# Side-Chain Changes in a Minibinder Against an EfeO-Type Cupredoxin-Like Protein

The target is a bacterial EfeO-type cupredoxin-like domain-containing protein.

Target sequence: MRRAPWLLAALVLTSCTSGLKRPVHEVTAAYSGSVQRVTIVAHTYWFDPNRVKLKAGQEVELTVKNGAFMVPHNLTCFEKDAGIEVSANLGMFMGKKTVKFTPTQPGEYEFFCHVDSHSKHGMKGTFVVVP

Starting binder, which serves as the first parent sequence: DDEKAARELLKKFKEIAKEVAEKNEDGEEDEDGFTDNDKKVLKAVAKVFKEYKKKNPKAVEIAYKMMEDMAKPFGEVSRKMFKKYLKRLKKAVQ

Predicted structure:
């Protein structure tokens, strides 16, 4: 095995984590009939999962839970042209909320926490919409 | 001691919050930004703090101080929202 391919792989791995303090955790929403269901847990300053694969054209039922105590969180994604309008405000004391939307366009769309400076600290994730 | 009792109060607060969230979805926020779950938690926590206050009022005051100290590094919005919540809790515990 050649050593040069390993150096290139190491650089790619470093680049993948440079913007987030947490490793990437991707899930695919689970189907129940024609509805896609997924749960995202909000922590101080991260989402788990932080990448969520969704199919375009089918309704998503997203549950967002606050995994923190005494800290409000939210999950925000406003991509109106892609059918994604989410603003889930969570109660300070481990609250949860379920929202519904139907993504219409394949692509990658960032979601984030709007509370204080949480997004600046890396509290972001991605909806990965596939055909 | 009083500090140990205050830590027990905060543990009970966290347990109550967890139980309410497991059983209920949040509704809409009120004018101060508190959800239905936040208000259910406040009601249940107030009962526990009232019981402790009868036997150890210093433990209750230490618990308030501990929560105020925990909130010091919060951003402006989170701190303001927490101060409003604590004010409601203190009133309910009176």
């Amino acid at each position: 095995m050649r050593r040069a391919p390993w150096l290139l792989a190491a650089l790619v791995l470093t680049s993948c984590t440079s913007g987030l303090k947490r490793p990437v955790h991707e899930v695919t929403a689970a189907y129940s009939g024609s509805v896609q269901r997924v749960t995202i847990v909000a922590h101080t300053y991260w989402f788990d999962p932080n990448r969520v694969k969704l199919k375009a054209g089918q309704e998503v039922e997203l549950t967002v839970k606050n995994g923190a105590f005494m800290v409000p969180h939210n999950l925000t994604c406003f991509e109106k042209d892609a059918g994604i309008e989410v603003s889930a405000n969570l109660g300070m004391f481990m609250g949860k909320k379920t929202v519904k939307f139907t993504p219409t366009q394949p692509g990658e769309y960032e979601f984030f926490c709007h509370v204080d400076s949480h997004s600046k600290h890396g509290m972001k994730g991605t909806f990965v919409v596939v055909p | 001691d009083d500090e140990k009792a205050a830590r027990e109060l905060l543990k009970k607060f966290k347990e109550i919050a967890k139980e309410v969230a497991e059983k209920n979805e949040d509704g809409e926020e009120d004018e101060d930004g508190f959800t239905d779950n936040d208000k259910k938690v406040l009601k249940a926590v107030a009962k526990v703090f009232k019981e402790y206050k009868k036997k150890n009022p210093k433990a209750v005051e230490i618990a308030y101080k501990m929560m105020e100290d925990m909130a010091k590094p919060f951003g402006e919005v989170s701190r303001k929202m927490f101060k409003k919540y604590l004010k409601r809790l203190k009133k309910a515990v009176q």

Every structure and binding effect described here is inferred by computation; none has been observed in an experiment.

1. Describe how the variant with Met67 to Glu in helix 3 and Val77 to Lys in helix 4 binds the target compared with the parent sequence. Prediction: it binds more tightly, and it becomes the new parent sequence. In the model, Met67 rests against the target's Met70, while Glu67 hardly meets it. Residue 77 keeps its backbone hydrogen bond to the target's Asp116 after the change. Lysine's positive charge near that acidic residue may help, though the two changes are not separated. Elsewhere, the side chain of the binder's Asn37 now hydrogen-bonds to the backbone of the target's Phe93.

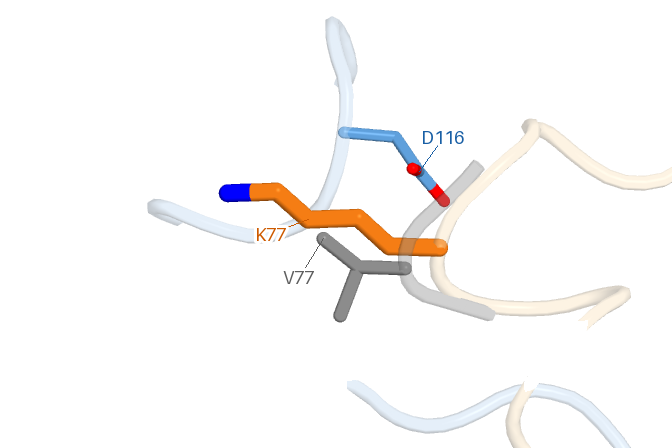
Close-up of Val77 to Lys beside the target's Asp116, with the old side chain in gray, the new one in orange and the target's residues in blue. Only one of the repeated predictions is pictured each time, with dashes for its possible hydrogen bonds; a bond that most other predictions lack is treated as absent in the text.

2. Do Asn37 to Phe in helix 2 and Tyr85 to Phe in helix 4 improve binding, or are they a liability? Prediction: they are a liability together, and the parent sequence stays in place. Asn37's side chain hydrogen-bonds to the backbone of the target's Phe93. Phe37 lies against the target's Gly95 and Lys96 instead, and the hydrogen bond is gone. The likely reason is that phenylalanine's nonpolar side chain cannot replace that bond. At position 85, either ring sits against the target's Phe93, so the contacts there show little difference.

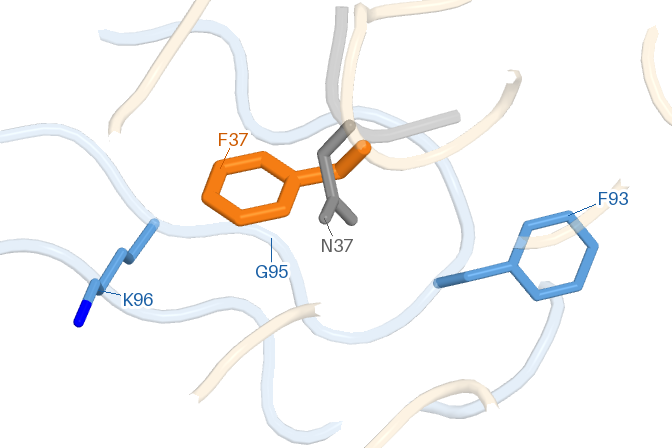
Close-up of Asn37 to Phe near the target's Phe93, Gly95 and Lys96.

3. Could I trouble you to assess whether Glu25 to Pro, in the loop after helix 1, turns this binder into a better or a worse one? Prediction: neither; it stays comparable, and the parent sequence is kept. Glu25 touches the target's Lys96 and Lys97 and hydrogen-bonds to the target's Thr98, including its backbone. Pro25 keeps only a faint contact with the two lysines. Backbone hydrogen bonds from the binder's Ala21 and Asn24 to the target's Lys96 also disappear. On contacts alone a decline would seem natural, so they do not explain the flat result.

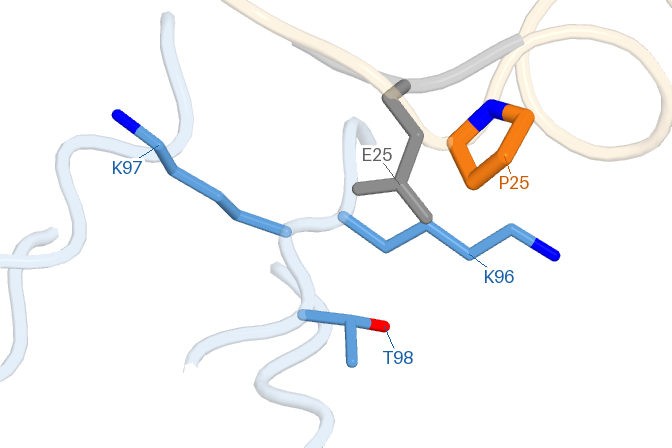
Close-up of Glu25 to Pro near the target's Lys96, Lys97 and Thr98.

4. I only have budget for variants that improve binding. Does the pairing of Glu22 to Ser in helix 1 with Phe82 to Lys in helix 4 qualify? Prediction: it doesn't; binding is flat, and the parent sequence remains. Glu22 makes a backbone hydrogen bond to the target's Lys96, which Ser22 loses. Phe82 lies against the target's Met70 and Met92, whereas Lys82 reaches only Met70. The binder's own Met70 also loses its contacts with the target's Phe69 and Met70. These losses do not account for an unchanged prediction, and an offsetting effect between the two changes cannot be ruled out.

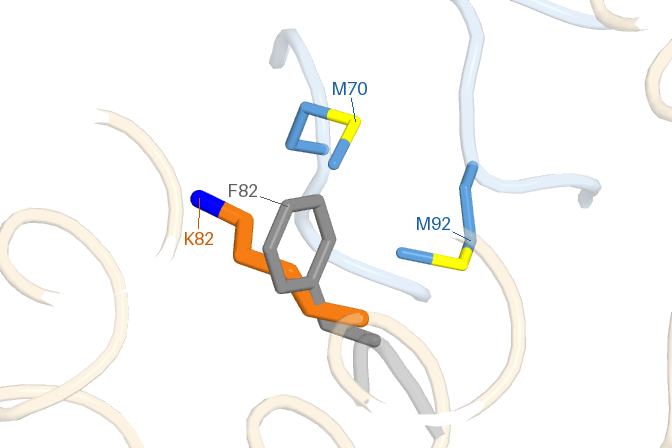
Close-up of Phe82 to Lys near the target's Met70 and Met92.

5. If we introduced Val41 to Leu in helix 2 and Glu67 to Lys in helix 3, should we expect the binder to improve? Prediction: no, expect a decline; the parent sequence is unchanged. Leu41 remains against the target's Phe93, just as Val41 was. Lys67 makes more contact than Glu67 did, lying along the target's Phe69 and Met70. The backbone hydrogen bonds from the binder's Ala21 and Asn24 to the target's Lys96 are lost, but the same losses accompany the neutral Pro25 variant. The contacts therefore leave the decline unexplained, and neither change can be singled out.

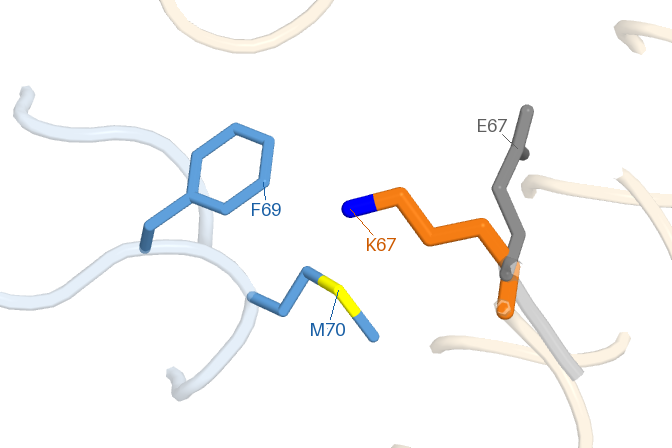
Close-up of Glu67 to Lys near the target's Phe69 and Met70.

6. Describe how the variant carrying Glu25 to Leu and Gly27 to Asp, both in the loop after helix 1, binds compared with the parent sequence. Prediction: it binds about as well as the parent sequence, which is retained. Leu25 has no lasting contact with the target, so Glu25's hydrogen bonds to the target's Thr98 and its contacts with the target's Lys96 and Lys97 all go. Position 27 only grazes the target's Lys97 before and after. The lost contacts again fail to explain the result, although Pro25 gave the same outcome by itself.

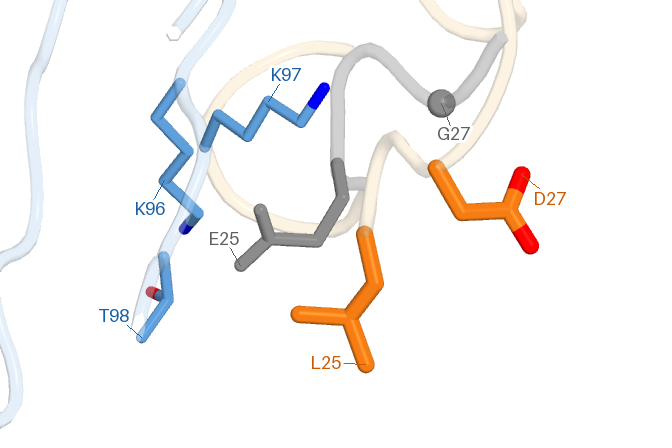
Close-up of Glu25 to Leu and Gly27 to Asp near the target's Lys96, Lys97 and Thr98.

7. Does Asn37 to Gln in helix 2 improve binding, or is it a liability? Prediction: it's a liability, and the parent sequence is not replaced. Asn37 holds the backbone of the target's Phe93 with a side-chain hydrogen bond. Gln37 loses that bond and only skims the target's Met94, Gly95 and Lys96. Glutamine carries the same amide group on a longer side chain, so the extra length probably puts the amide out of place. Because this change is made alone, the predicted decline belongs to it. The binder's Glu29 also loses its hydrogen bond to the target's Asn89.

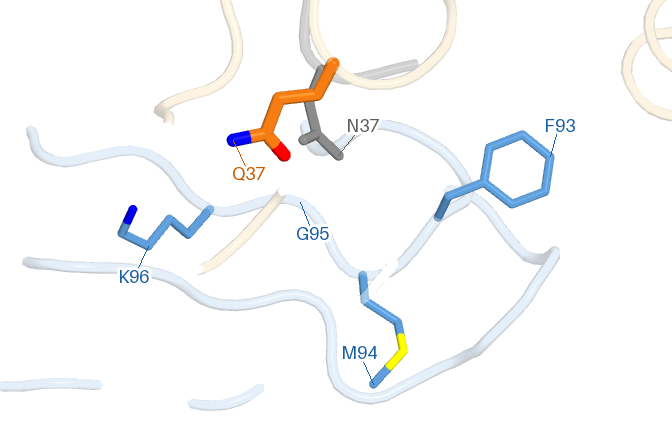
Close-up of Asn37 to Gln near the target's Phe93, Met94, Gly95 and Lys96.

8. Could I trouble you to assess whether Lys18 to Phe in helix 1, together with Asp38 to Asn in helix 2, makes a better or a worse binder? Prediction: a far worse binder, so the parent sequence stands. Phe18 still lies against the target's Met94, as Lys18 did. Asn38 keeps the side-chain hydrogen bond to the backbone of the target's Met92 but loses contact with the target's Gly91 and Phe93. One possible reason is the loss of aspartate's negative charge, but the two changes arrive together and the contacts do not fully explain so large a drop.

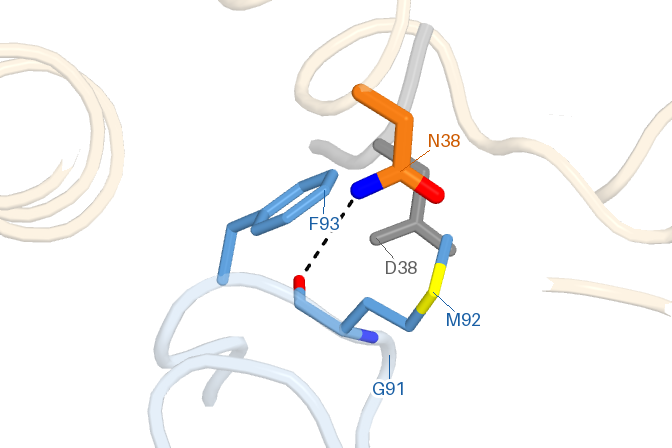
Close-up of Asp38 to Asn near the target's Gly91, Met92 and Phe93.

9. I only have budget for variants that improve binding. Does Asn24 to Gln, in the loop after helix 1, with Asp38 to Ile in helix 2 qualify? Prediction: it doesn't; binding goes down by a large margin, and the parent sequence is kept. Ile38 rests on the target's Met92 and Phe93, but it cannot make Asp38's side-chain hydrogen bond to the backbone of Met92. Losing a charged, polar side chain here is a plausible cause. Gln24 also loses the backbone hydrogen bond that residue 24 makes to the target's Lys96, so the blame cannot be assigned with certainty.

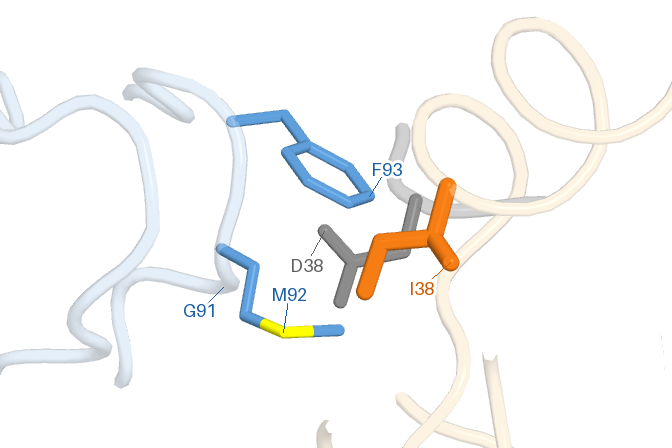
Close-up of Asp38 to Ile near the target's Gly91, Met92 and Phe93.

10. If we introduced Ala21 to Ser in helix 1 and Met81 to Gln in helix 4, should we expect the binder to improve? Prediction: no, expect a decline, with the parent sequence left as it is. Ser21 gains side-chain hydrogen bonds to the backbone of the target's Phe93 and Met94, but residue 21 gives up its backbone hydrogen bond to the target's Lys96. Met81 touches the target's Pro72 and Met92, while Gln81 touches only Met92. A polar glutamine may suit this nonpolar spot less well than methionine, though the pair is not separated.

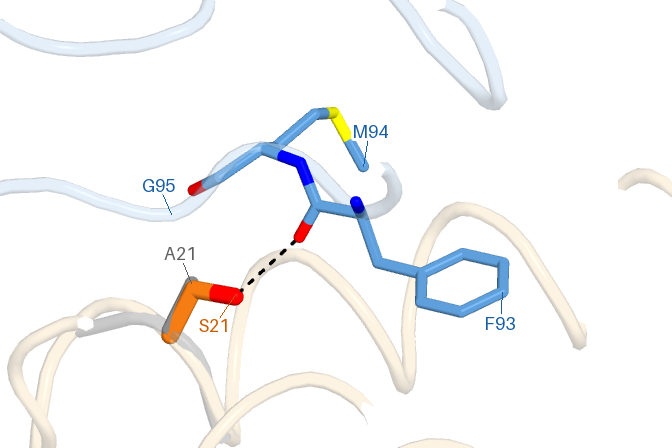
Close-up of Ala21 to Ser near the target's Phe93, Met94 and Gly95.

11. Describe how the variant with Phe13 to Leu in helix 1 and Glu25 to Trp in the following loop binds the target compared with the parent sequence. Prediction: it binds about equally well, so the parent sequence carries on. Phe13 lies against the target's Phe69 and Phe93; Leu13 keeps Phe69 but trades Phe93 for Met70. Since leucine is also nonpolar, it may be an adequate substitute on this surface. Trp25 barely meets the target's Lys96 and Lys97 and drops Glu25's hydrogen bonds to the target's Thr98, again without a predicted penalty for the pair.

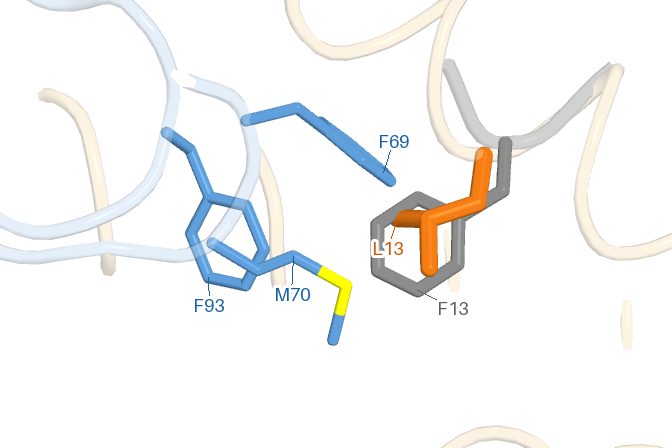
Close-up of Phe13 to Leu near the target's Phe69, Met70 and Phe93.

12. Do Phe34 to Glu, in the loop before helix 2, and Glu76 to Asp, in helix 4, improve binding, or are they a liability? Prediction: neither; the pair is neutral, and the parent sequence holds its place. Phe34 has only a slight contact with the target's Met92, and Glu34 has none that lasts. Position 76 stays at the fringe of the target's Asp116 with either residue, and both carry a negative charge. The simplest inference is that neither side chain has much contact to lose.

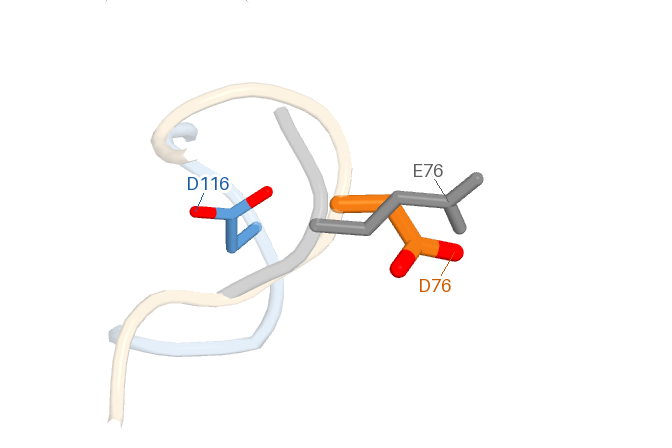
Close-up of Glu76 to Asp near the target's Asp116.

13. Could I trouble you to assess whether Glu67 to Met in helix 3 and Phe82 to Leu in helix 4 turn this binder into a better or a worse one? Prediction: a better binder, which becomes the new parent sequence. The first change restores the starting residue at position 67. Met67 again rests against the target's Met70, which Glu67 hardly meets. Leu82 lies on the target's Met70 and Met92, just as Phe82 did. An uncharged side chain probably suits Met70 better than glutamate does, but the gain belongs to the pair and cannot be divided.

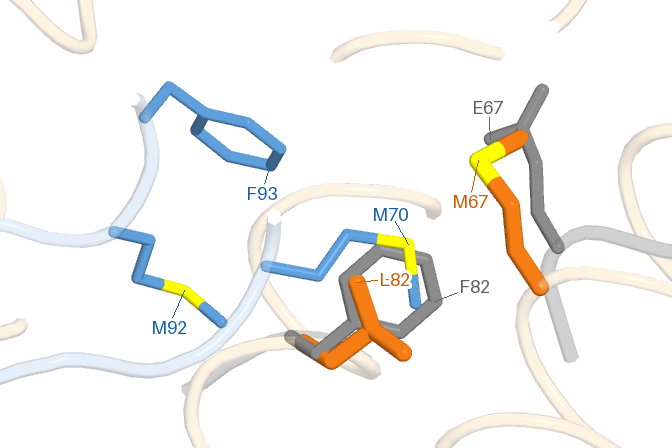
Close-up of Glu67 to Met and Phe82 to Leu near the target's Met70, Met92 and Phe93.

14. I only have budget for variants that improve binding. Does Phe74 to Tyr, in the loop before helix 4, with Tyr85 to Phe in helix 4 qualify? Prediction: it doesn't; binding is flat, and the parent sequence is unchanged. Phe74 touches the target's Met70 and Val71, while Tyr74 keeps only Val71. Phe85 stays against the target's Phe93, as Tyr85 did. Both positions retain an aromatic ring, which may be why the pair is tolerated.

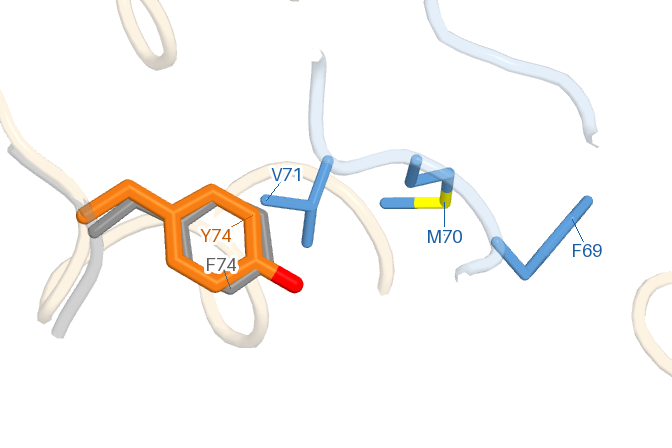
Close-up of Phe74 to Tyr near the target's Phe69, Met70 and Val71.

15. If we introduced Asp26 to Ala in the loop after helix 1, should we expect the binder to improve? Prediction: yes, improvement expected, and this variant becomes the new parent sequence. Residue 26 keeps its backbone-to-backbone hydrogen bond with the target's Lys96, which does not depend on a particular side chain. Ala26 also settles against the target's Leu90, a contact Asp26 lacks in the parent sequence. A small nonpolar side chain probably suits that leucine better than a charged one. This is a single change, so the predicted gain can be attributed to it.

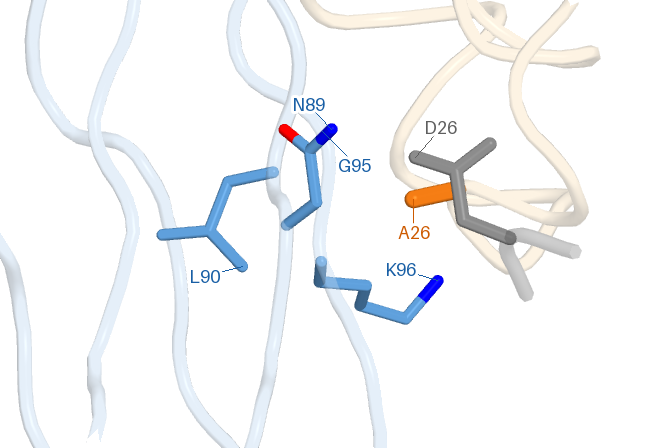
Close-up of Asp26 to Ala near the target's Asn89, Leu90, Gly95 and Lys96.

16. Describe how the variant with Glu25 to Arg, in the loop after helix 1, and Asn37 to Thr, in helix 2, binds compared with the parent sequence. Prediction: it binds more weakly, and the parent sequence is retained. Arg25 only grazes the target's Lys96 and Thr98, losing Glu25's hydrogen bonds to Thr98. Thr37 loses the side-chain hydrogen bond to the backbone of the target's Phe93 and has little contact left there. That second loss is a likely contributor, since Gln37 alone also loses the bond and is predicted to be worse, but the share due to Arg25 is unknown.

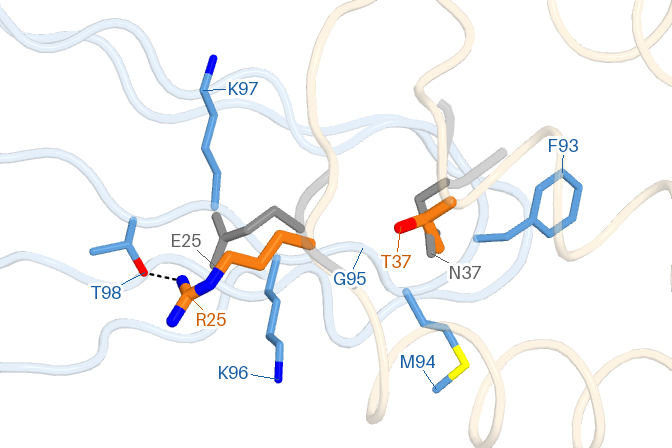
Close-up of Glu25 to Arg and Asn37 to Thr near the target's Phe93, Met94, Gly95, Lys96, Lys97 and Thr98.

17. Do Ala21 to Lys in helix 1 and Lys77 to Tyr in helix 4 improve binding, or are they a liability? Prediction: they are a liability as a pair, and the parent sequence stays. Lys21 touches the target's Met94, Gly95 and Lys96, but residue 21's backbone hydrogen bond to Lys96 is lost. Placing one positive charge beside another is a probable drawback. Tyr77 keeps the backbone hydrogen bond to the target's Asp116 and adds contact with the target's Pro72, so its contacts reveal no obvious harm.

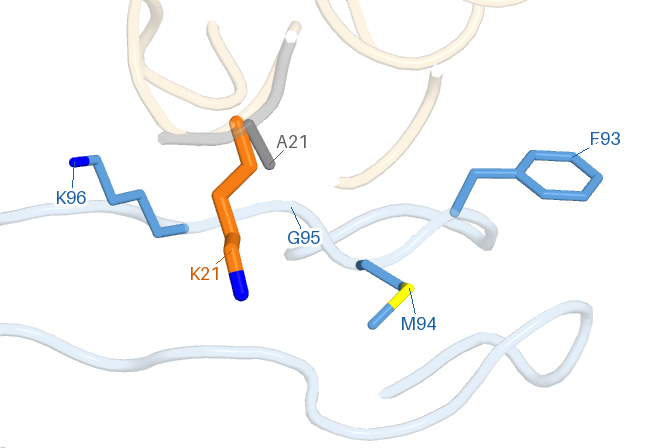
Close-up of Ala21 to Lys near the target's Phe93, Met94, Gly95 and Lys96.

18. Could I trouble you to assess whether Glu22 to Asp in helix 1 and Tyr85 to Trp in helix 4 make a better or a worse binder? Prediction: neither; the variant stays comparable, and the parent sequence is kept. Residue 22 makes its backbone hydrogen bond to the target's Lys96 either way. Trp85 lies against the target's Phe93, as Tyr85 does. The pair preserves a negative charge at one position and an aromatic ring at the other, which fits the unchanged prediction.

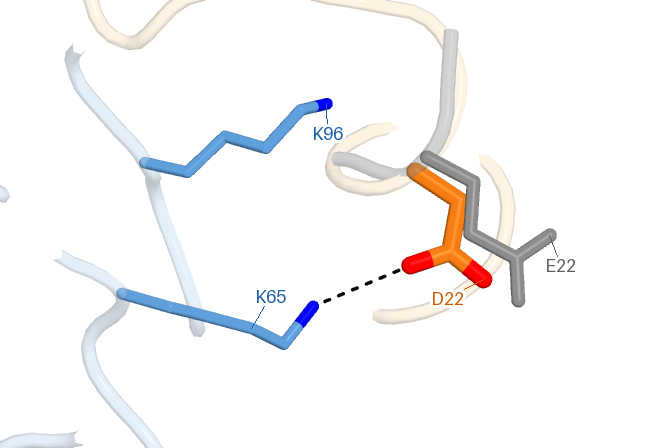
Close-up of Glu22 to Asp near the target's Lys65 and Lys96.

The best design overall is the one carrying Asp26 to Ala, Val77 to Lys and Phe82 to Leu relative to the start, with Met67 back in place. It is predicted to bind far better than the starting binder.

Final sequence: DDEKAARELLKKFKEIAKEVAEKNEAGEEDEDGFTDNDKKVLKAVAKVFKEYKKKNPKAVEIAYKMMEDMAKPFGEKSRKMLKKYLKRLKKAVQ

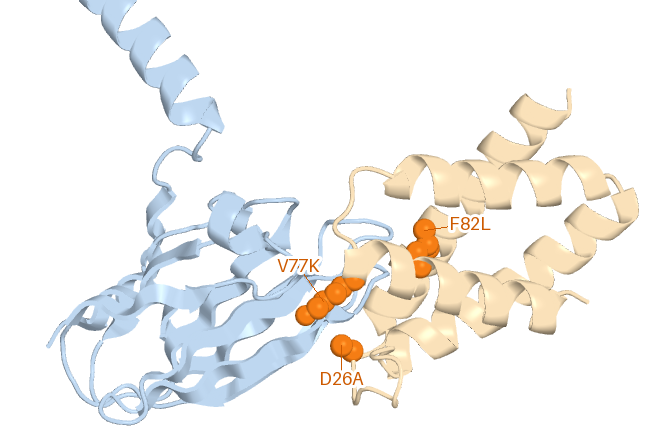
The whole final complex, with the target in pale blue, the binder in pale orange and the side chains that differ from the start shown as orange spheres.

What does this target want from a binder? The predictions favor a largely nonpolar face with a few well-placed polar contacts. Phe13, Ala17, Val41, Met67, Met70, Phe74, Met81, Leu82 and Tyr85 cover the target's Phe69, Met70, Val71, Pro72, Met92, Phe93 and Met94. Aromatic side chains look interchangeable at position 85, while Met67 with Leu82 is favored as a pair.

Asn37 is the clearest polar requirement: Phe, Gln and Thr all lose its hydrogen bond to the target's Phe93 backbone, and every variant containing them is predicted to be worse, including Gln alone. Asp38 also looks worth keeping, since both variants that replace it are predicted to be far worse, though each carries a second change.

At position 26, a small nonpolar alanine is favored over aspartate. Position 25 is more forgiving: Pro alone is neutral, as are the pairs containing Leu or Trp, so Glu25's hydrogen bonds do not seem essential. Lys77 near the target's Asp116 is a reasonable choice, but its benefit was never isolated.

The predictions advise against replacing Asn37 or Asp38, and suggest caution about adding positive charge at position 21, beside the target's Lys96, or at position 67, on the nonpolar patch. Those last two warnings come from paired changes and remain tentative.